Greasy Strands, Charged Rim: Working Through a Minibinder Interface on a Nitroreductase

The target is a nitroreductase from an unclassified actinomycetotal bacterium, and the sequence shown may be one domain of it. Its binding site poses a mixed chemical problem. Helix residues M16, V19 and M20 and strand residues L24, L26, F40, P41 and V42 offer a greasy surface, which rewards nonpolar contact. Around it sit positive charges: K62, R58, R106 and R108. A binder has to cover the grease, answer the charges, and satisfy the polar backbone of the strand around T39.

The binder is a 66-residue minibinder of four helices. Nothing here is measured: structures and outcomes alike are computed, the outcomes being a model's own judgment of each interface. In each round, substitutions are made on the reference, meaning the best design so far, and they are kept only if the new design is predicted to bind better.

Target sequence: MPVGNFLVGGVLRSPMHRVMSQSLLLLTFQGHRTGKDYTFPVAYTRFGPDELVVLAGRPEGKTWWTNMRGGMPVRIRLAGREFEGDARLVKGEEAVPRLNAYLEKRPRAAKAMGVMPGPDGEFPREGLAALAAKVPVVSIRLRTGGQALS
Starting binder: DEELYEQFREMFSEMLKELNEENAKEYQDDFDGISEERIRSFVEEAAKEGATLGEILEEFIFKYMV

The two are predicted to dock like this:
């Protein structure tokens, strides 16, 4: 790297790139009624090699997650790279392990949502199940093994 | 505390630059609809519990925007 590369040629380093590469992604989907693309930031957790998990924090005030009840194509921007995937709403028994994976990385969020680890250090399954009934859990299956398209 | 709040606002603004104009405007409007006092309290309380600036942003988005 040449000396002063962070200013020469307009190359800038942004704290946001570190945040976006660690735990935030941009989710894009096309509104069914409008035909318009909607893009928003959302926290995620990896669940297996080809799956990401995101949650709807304001399910009564936002409707993006309702578009995914039957599954829908989405685009993901993650760490400056773009991926295509399929987002679907996950319910019941399938939601529990995904919610667990999301919260085990986020102890502050778990506490705020009223789910505390038990004596064995594990989140109680019943507590996760109760939370999954209130918080929409969205699974995003990445196409082509999670390989970036751009 | 004032420095932290400024850093949070800057990080939020930089995040919006990653969105298209229409979506960035919508999120800016959502942000502007939250009182400054409430945002400051949110940031300060999370930092007091040891949250990093990135965690504060992530949690803010979850609570108010998604």
């Amino acid at each position: 790297m040449p000396v002063g590369n962070f200013l020469v040629g307009g190359v800038l380093r942004s704290p946001m790139h570190r945040v976006m590469s660690q735990s935030l992604l941009l989710l894009t989907f096309q509104g069914h009624r409008t035909g318009k693309d909607y893009t928003f930031p959302v926290a995620y957790t990896r669940f297996g090699p080809d799956e990401l998990v995101v949650l709807a924090g304001r399910p009564e005030g936002k409707t993006w997650w309702t578009n995914m009840r039957g599954g829908m194509p989405v685009r993901i921007r993650l760490a400056g790279r773009e991926f295509e995937g399929d987002a679907r709403l996950v319910k019941g028994e399938e939601a529990v392990p995904r919610l667990n994976a999301y919260l085990e990385k986020r102890p502050r969020a778990a506490k705020a949502m009223g789910v505390m680890p038990g004596p064995d250090g594990e989140f109680p399954r019943e507590g996760l199940a109760a939370l999954a009934a209130k918080v929409p859990v969205v699974s995003i299956r990445l196409r082509t093994g999670g390989q970036a398209l751009s | 505390d004032e420095e932290l709040y400024e850093q949070f606002r800057e990080m939020f603004s930089e995040m919006l630059k990653e969105l298209n104009e229409e979506n960035a405007k919508e999120y800016q409007d959502d942000f502007d609809g939250i009182s400054e006092e409430r945002i400051r309290s949110f940031v300060e309380e999370a930092a007091k519990e040891g949250a990093t600036l990135g965690e504060i942003l992530e949690e803010f988005i979850f609570k108010y925007m998604v």

Round 1. Binder residue 19 lies in the loop between helices 1 and 2, and residue 23 lies in helix 2. L19T swaps a greasy side chain for a smaller, partly polar one, while N23A removes an amide. How does the pair fare against the starting design?

Result: The pair is predicted to bind better, and it becomes the reference. L19 had packed against the target's L26, T39 and P41, and T19 keeps only light contact with T39, F40 and P41. N23 had hydrogen-bonded to the backbone of T39, a bond that A23 cannot make. The binder's N20 now bonds to that backbone instead, which may offset the loss. The two effects cannot be separated.

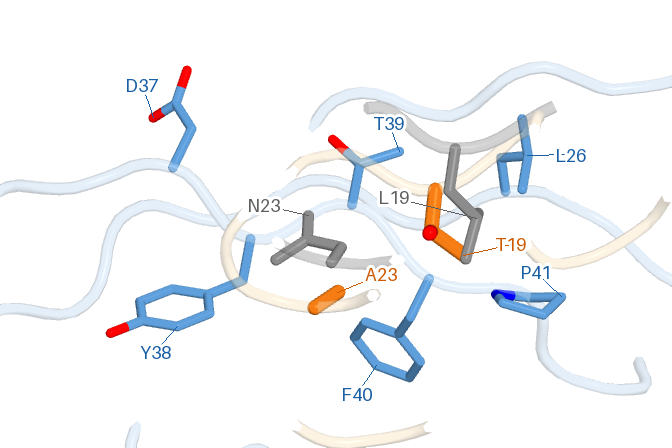
Close-up of L19T and N23A near the target's L26, Y38, T39, F40 and P41, with old side chains gray, new ones orange and target residues blue. Only one of the repeated predictions is pictured each time, with dashes for its possible hydrogen bonds; some don't hold up in repeat predictions, and the text doesn't count them.

Round 2. Next come three substitutions: N20S in the same loop, then K25R and Y27H in helix 2. The first shortens a polar side chain, the second keeps a positive charge, and the third trades a phenol for a smaller, more polar ring. What does the trio do?

Result: This design, too, is predicted to bind better, and it is the new reference. S20 still hydrogen-bonds to the backbone of the target's T39 and touches Y38, though N20's bond to the backbone of D37 is gone. H27 stays against F40 and P41, as Y27 did, so the smaller aromatic ring appears sufficient there. Residue 25 has no steady target contact in either form. Which substitution helps is not isolated.

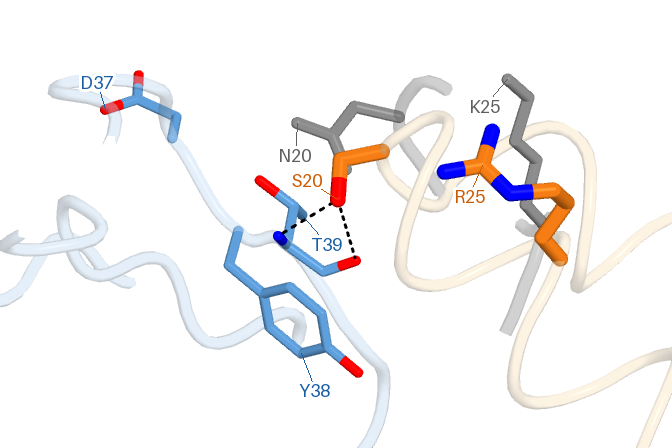
Close-up of N20S and K25R near the target's D37, Y38 and T39.

Round 3. Consider F12V, in helix 1, together with V66F, at the binder's last residue. One side chain shrinks and the other grows. Does the exchange pay?

Result: It is predicted to bind far worse, so the reference stands. V66 had packed on the target's F40, V42 and W64. F66 holds F40 and gains P41 but loses the other two, even though its backbone now hydrogen-bonds to K62 as well as W64. The bulkier ring may suit this spot less well. F12 has no steady target contact before or after, so its share of the loss is unknown.

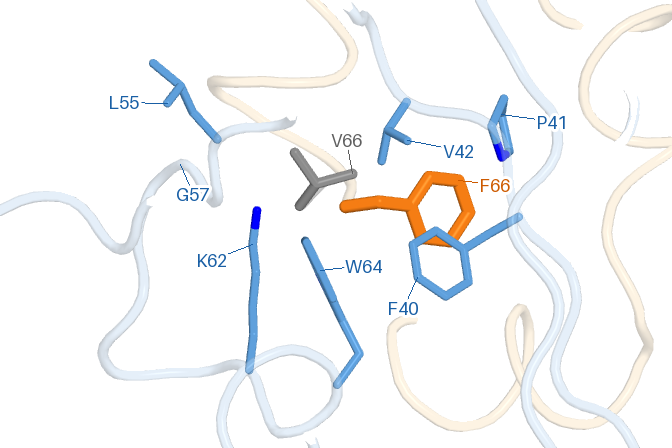
Close-up of V66F near the target's F40, P41, V42 and W64.

Round 4. E18 sits near the end of helix 1, and E49 at the end of helix 3. E18L replaces a charge with grease; E49D keeps the charge on a shorter side chain. Would you accept both?

Result: Predicted binding falls sharply, and the reference is unchanged. L18 touches the target's L26 just as E18 did. D49 keeps the salt bridge with R108 but loses the packing around it, perhaps because aspartate is shorter. Elsewhere, H27 and I61 lose their contact with P41. The drop belongs to the pair, not to either member.

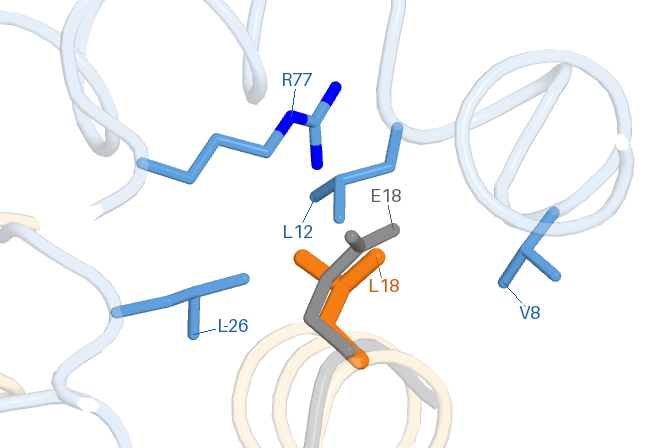
Close-up of E18L near the target's V8, L12, L26 and R77.

Round 5. E18L returns with new partners: E45S in helix 3, which removes a charge, and M65L near the end of helix 4, which exchanges one greasy side chain for another. Does the new company change the picture?

Result: No; the trio is predicted to bind far worse and is dropped. The contact between residue 18 and the target's L26 survives, residue 45 has no steady target contact in either form, and residue 65 only grazes R58 and K62. Nearby, S20 and A23 lose their packing on Y38, and E26 loses its hydrogen bond to Y38. These losses fit the decline, but do not show which substitution causes it.

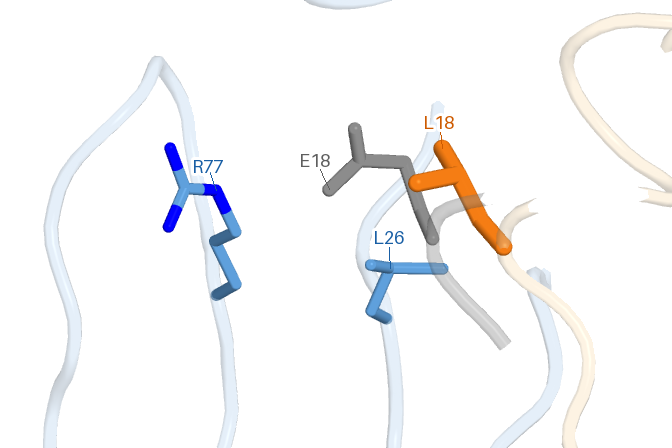
Close-up of E18L near the target's L26 and R77.

Round 6. Here E18L is paired with I61V, a substitution in helix 4 that trims a greasy side chain while keeping its character. How much can one small trim matter?

Result: The double variant is predicted to bind far worse, leaving the reference in place. I61 had packed on the target's L24 and P41, while V61 makes only light contact with them, as a smaller side chain might. L18 keeps L26 and adds F6, yet that extra greasy contact brings no predicted gain overall.

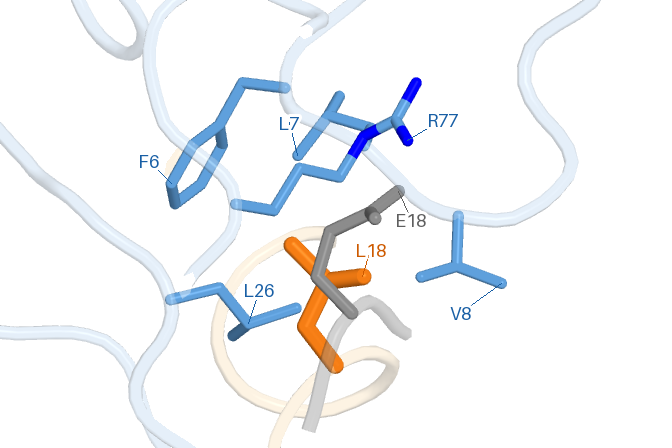
Close-up of E18L near the target's F6, L7, V8, L26 and R77.

Round 7. T19V takes the loop position back toward grease at nearly the same size, and Y64F removes a hydroxyl from helix 4. Better, worse or neither?

Result: Neither: the design is predicted to bind about as well as the reference, which is kept. V19 packs on the target's F40 as well as P41, and the backbone of F64 gains a hydrogen bond to R58. Against that, V66 loses V42. Gains and losses may roughly cancel.

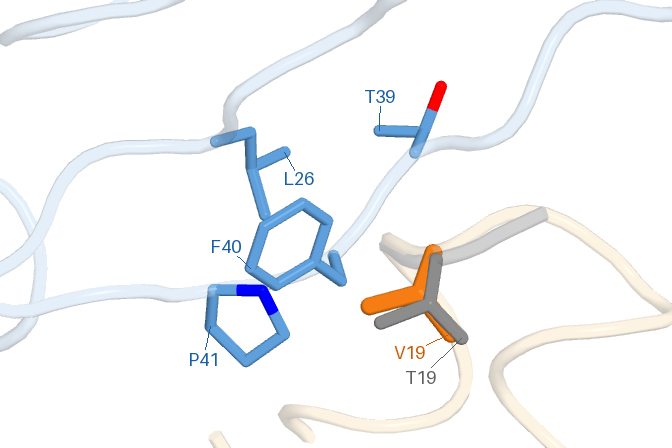
Close-up of T19V near the target's L26, T39, F40 and P41.

Round 8. Two conservative substitutions in helix 4 follow: K63R, positive for positive, and M65L, greasy for greasy. What should such gentle changes do?

Result: Little, it seems. Predicted binding is about the same, and the reference remains. Residue 63 lies lightly near the target's R58 in both forms, and the backbone of L65 gains a hydrogen bond to K62. Meanwhile H27 loses P41 and V66 loses V42. Keeping charge and greasiness may explain the small effect.

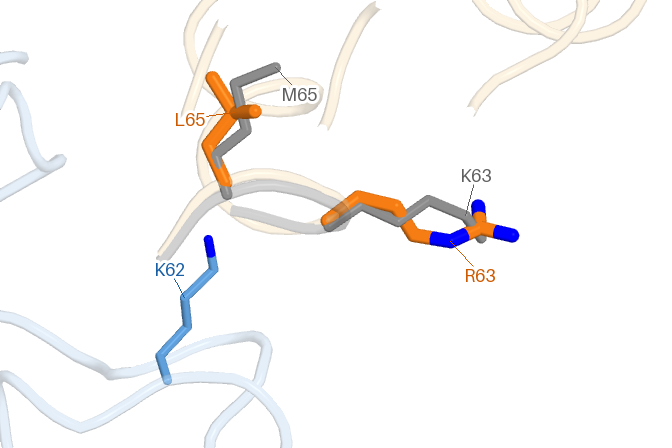
Close-up of M65L and K63R near the target's K62.

Round 9. A23G strips the last side-chain carbon from a helix 2 position, and E49F replaces an acid with an aromatic ring at the end of helix 3. Can the interface absorb both?

Result: Not according to the prediction, which is far worse; the reference holds. F49 has no charge to pair with the target's R108, so the salt bridge disappears and only slight contact is left. A51 also loses R108. G23 gives up its packing on Y38 and merely brushes T39. Both sites weaken, so the blame cannot be divided.

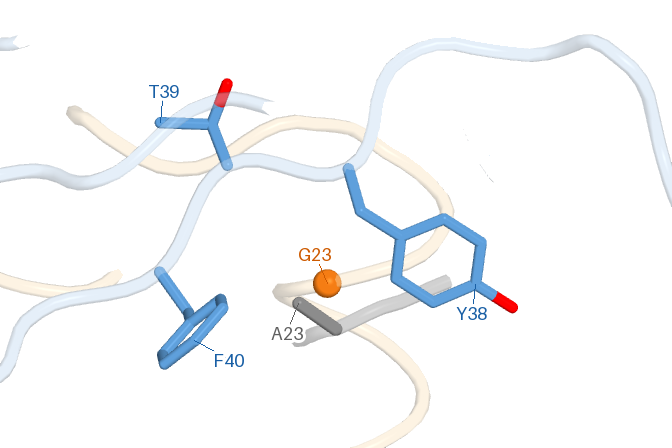
Close-up of A23G near the target's Y38, T39 and F40.

Round 10. E26Q, in helix 2, keeps the shape of the side chain but neutralizes it. K63S, in helix 4, swaps a long positive chain for a short polar one. How does losing two charges play out?

Result: The variant is predicted to bind worse, and it is not carried forward. E26 had formed a salt bridge with the target's K62 and a hydrogen bond to Y38, while Q26 makes no steady contact. A neutral amide cannot replace the salt bridge, a likely part of the cost. Residue 63 only skims R58 either way.

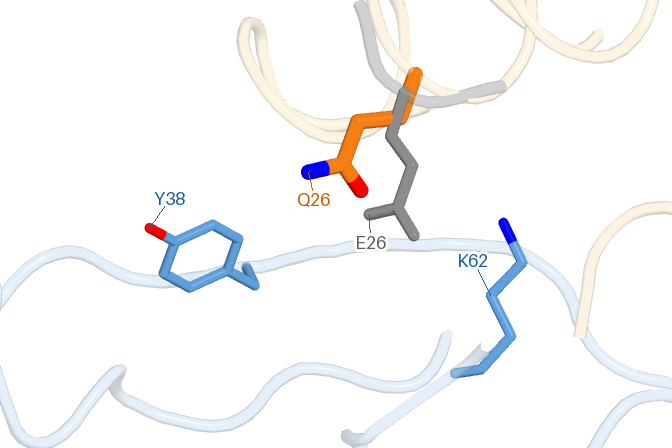
Close-up of E26Q near the target's Y38 and K62.

Round 11. E18L and I61V appear again, now with A51L, which enlarges a greasy side chain in the loop before helix 4. Does the added bulk help?

Result: It does not rescue the combination, which is predicted to bind far worse and is set aside. L51 packs on the target's R108, as A51 did. V61 again makes only faint contact with L24 and P41, consistent with its smaller size, and H27 loses P41. Residue 18 still meets L26.

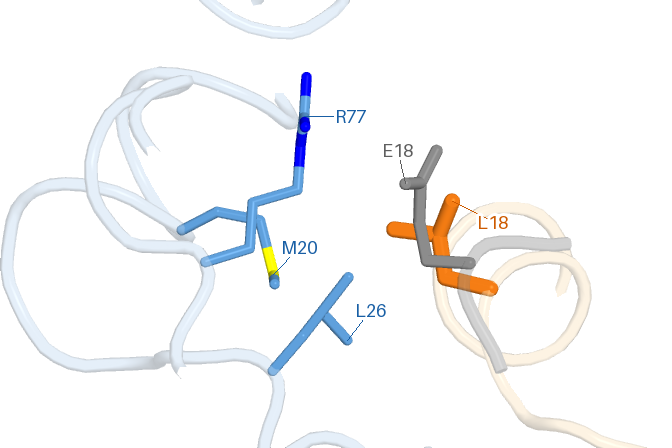
Close-up of E18L near the target's M20, L26 and R77.

Round 12. A23G is tried with E49D, so the acid at position 49 is shortened rather than removed. Is keeping the charge enough?

Result: Apparently not: predicted binding is again far worse, and the reference stays. D49 retains both its packing and its salt bridge with the target's R108, so the contacts there do not account for the drop. G23 touches Y38 and T39 only weakly, and S20 loses Y38. Glycine can also make a helix more flexible, which may contribute.

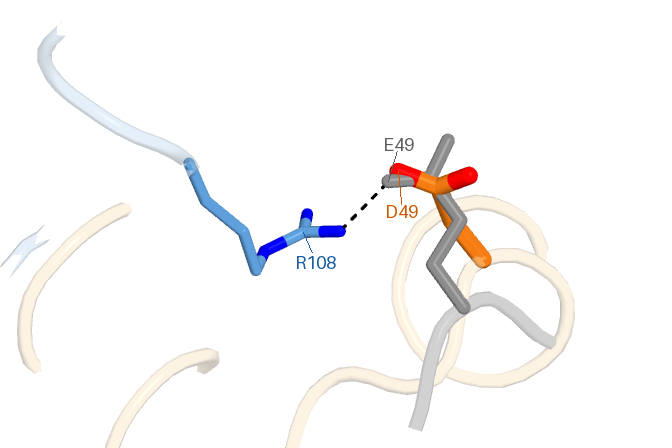
Close-up of E49D near the target's R108.

Round 13. Three substitutions change character at once: F12H makes a helix 1 position more polar, E22K reverses a charge in helix 2, and E49I turns an acid into grease. What survives?

Result: The trio is predicted to bind far worse, and the reference is retained. The model does not settle on a trustworthy placement for this variant, so there are no new contacts to compare. In the reference, E22 packs on the target's Y38 and E49 pairs with R108. Isoleucine cannot form that salt bridge, which may be one part of the problem.

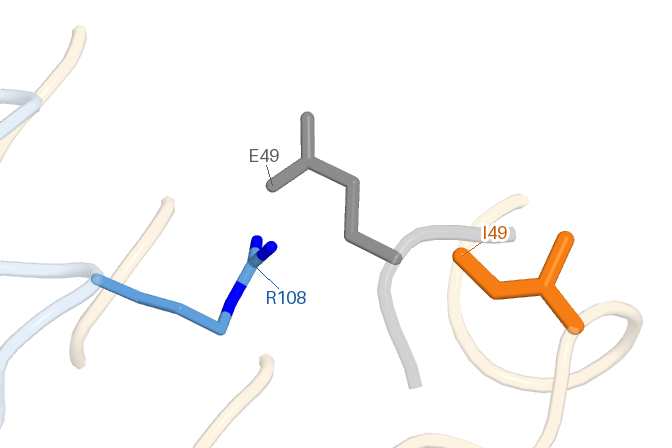
Close-up of E49I near the target's R108, with the variant laid onto the earlier design's pose.

Round 14. E14D shortens an acid in the middle of helix 1, and K63R comes back in helix 4. Does a shorter reach matter here?

Result: Hardly: predicted binding is about the same, so the reference is kept. D14 loses the packing that E14 had on the target's M16, and M15 loses M20. R63 sits near R58 much as K63 did. The contact at residue 14 therefore looks dispensable, at least in this pairing.

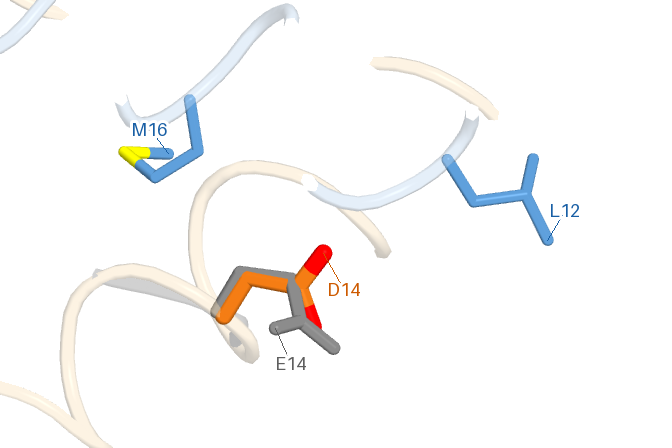
Close-up of E14D near the target's L12 and M16.

Round 15. A46K adds a positive charge to helix 3, while F62L replaces an aromatic ring with a smaller greasy side chain in helix 4. Which way does the balance tip?

Result: Toward weaker binding: the pair is predicted to bind worse and is rejected. K46 comes close to the target's R108, and two like charges would be expected to repel. L62 keeps G57 and M113 but loses L55, and both H27 and I61 lose P41. The two substitutions' shares remain unknown.

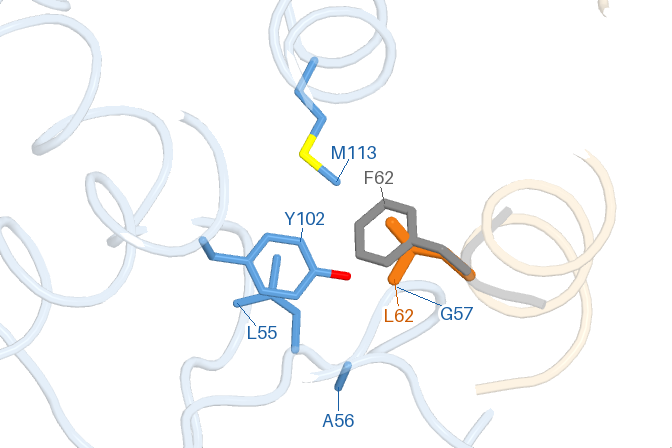
Close-up of F62L near the target's L55, A56, G57, Y102 and M113.

Round 16. M11I reshapes a greasy side chain in helix 1, E49D shortens an acid, and E59R reverses a charge in helix 4. Can the interface tolerate all three?

Result: The prediction is far worse, and the reference is unchanged. I11 keeps the target's M16 and adds P15, and D49 still pairs with R108. E59 had formed another salt bridge with R108, whereas R59 makes no steady contact; like charges there offer a plausible reason. E26 also loses its hydrogen bond to Y38.

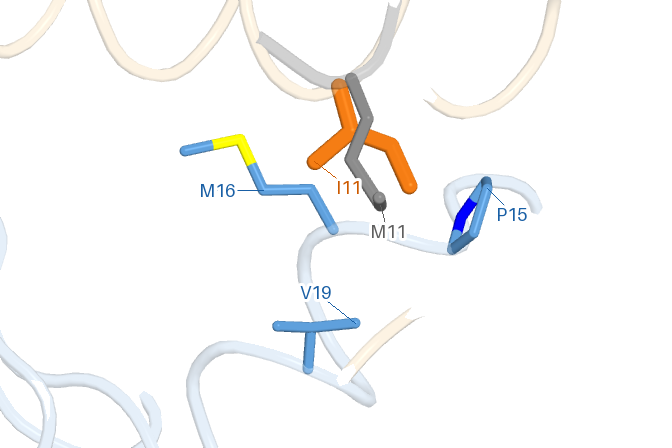
Close-up of M11I near the target's P15, M16 and V19.

The best design overall is the one from round 2, carrying L19T, N20S, N23A, K25R and Y27H. It is predicted to bind far better than the starting design.

Final binder: DEELYEQFREMFSEMLKETSEEAAREHQDDFDGISEERIRSFVEEAAKEGATLGEILEEFIFKYMV

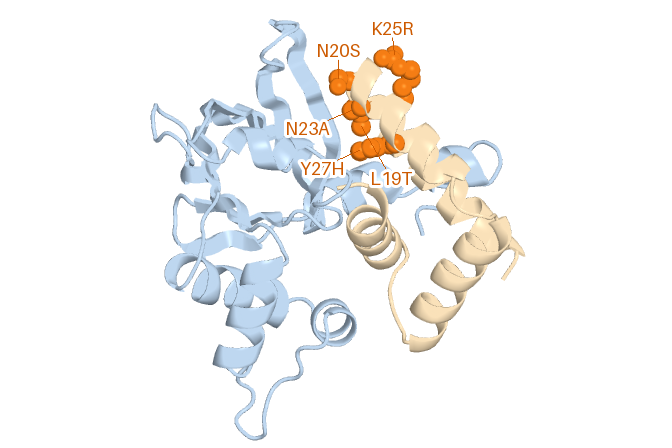
The whole final complex, with the target pale blue, the binder pale orange, and side chains that differ from the start shown as orange spheres.

What does this target want from a binder? The predictions favor acids facing its positive rim: E26 and D30 toward K62, E58 toward R106, and E49 and E59 toward R108. Every replacement of E49, even by aspartate, comes with a far worse prediction, though never alone. Added positive charge near R108 is best avoided.

On the greasy surface, the predictions favor M15, I61, F62 and V66 as they are. Trimming I61 or F62, or enlarging V66, always accompanies a loss, but always alongside other substitutions. H27 serves well against F40 and P41. Near T39, a small polar residue at 20 and alanine at 23 belong to the best design, whereas glycine at 23 appears only in much weaker ones. Position 19 accepts threonine or valine about equally.

E18 deserves caution: leucine there features in four far worse combinations, although its contact with L26 persists, so the contacts leave the reason open. Positions 14, 63 and 65 seem more forgiving of conservative changes. Since no substitution was tested singly, all of these are leanings rather than rules.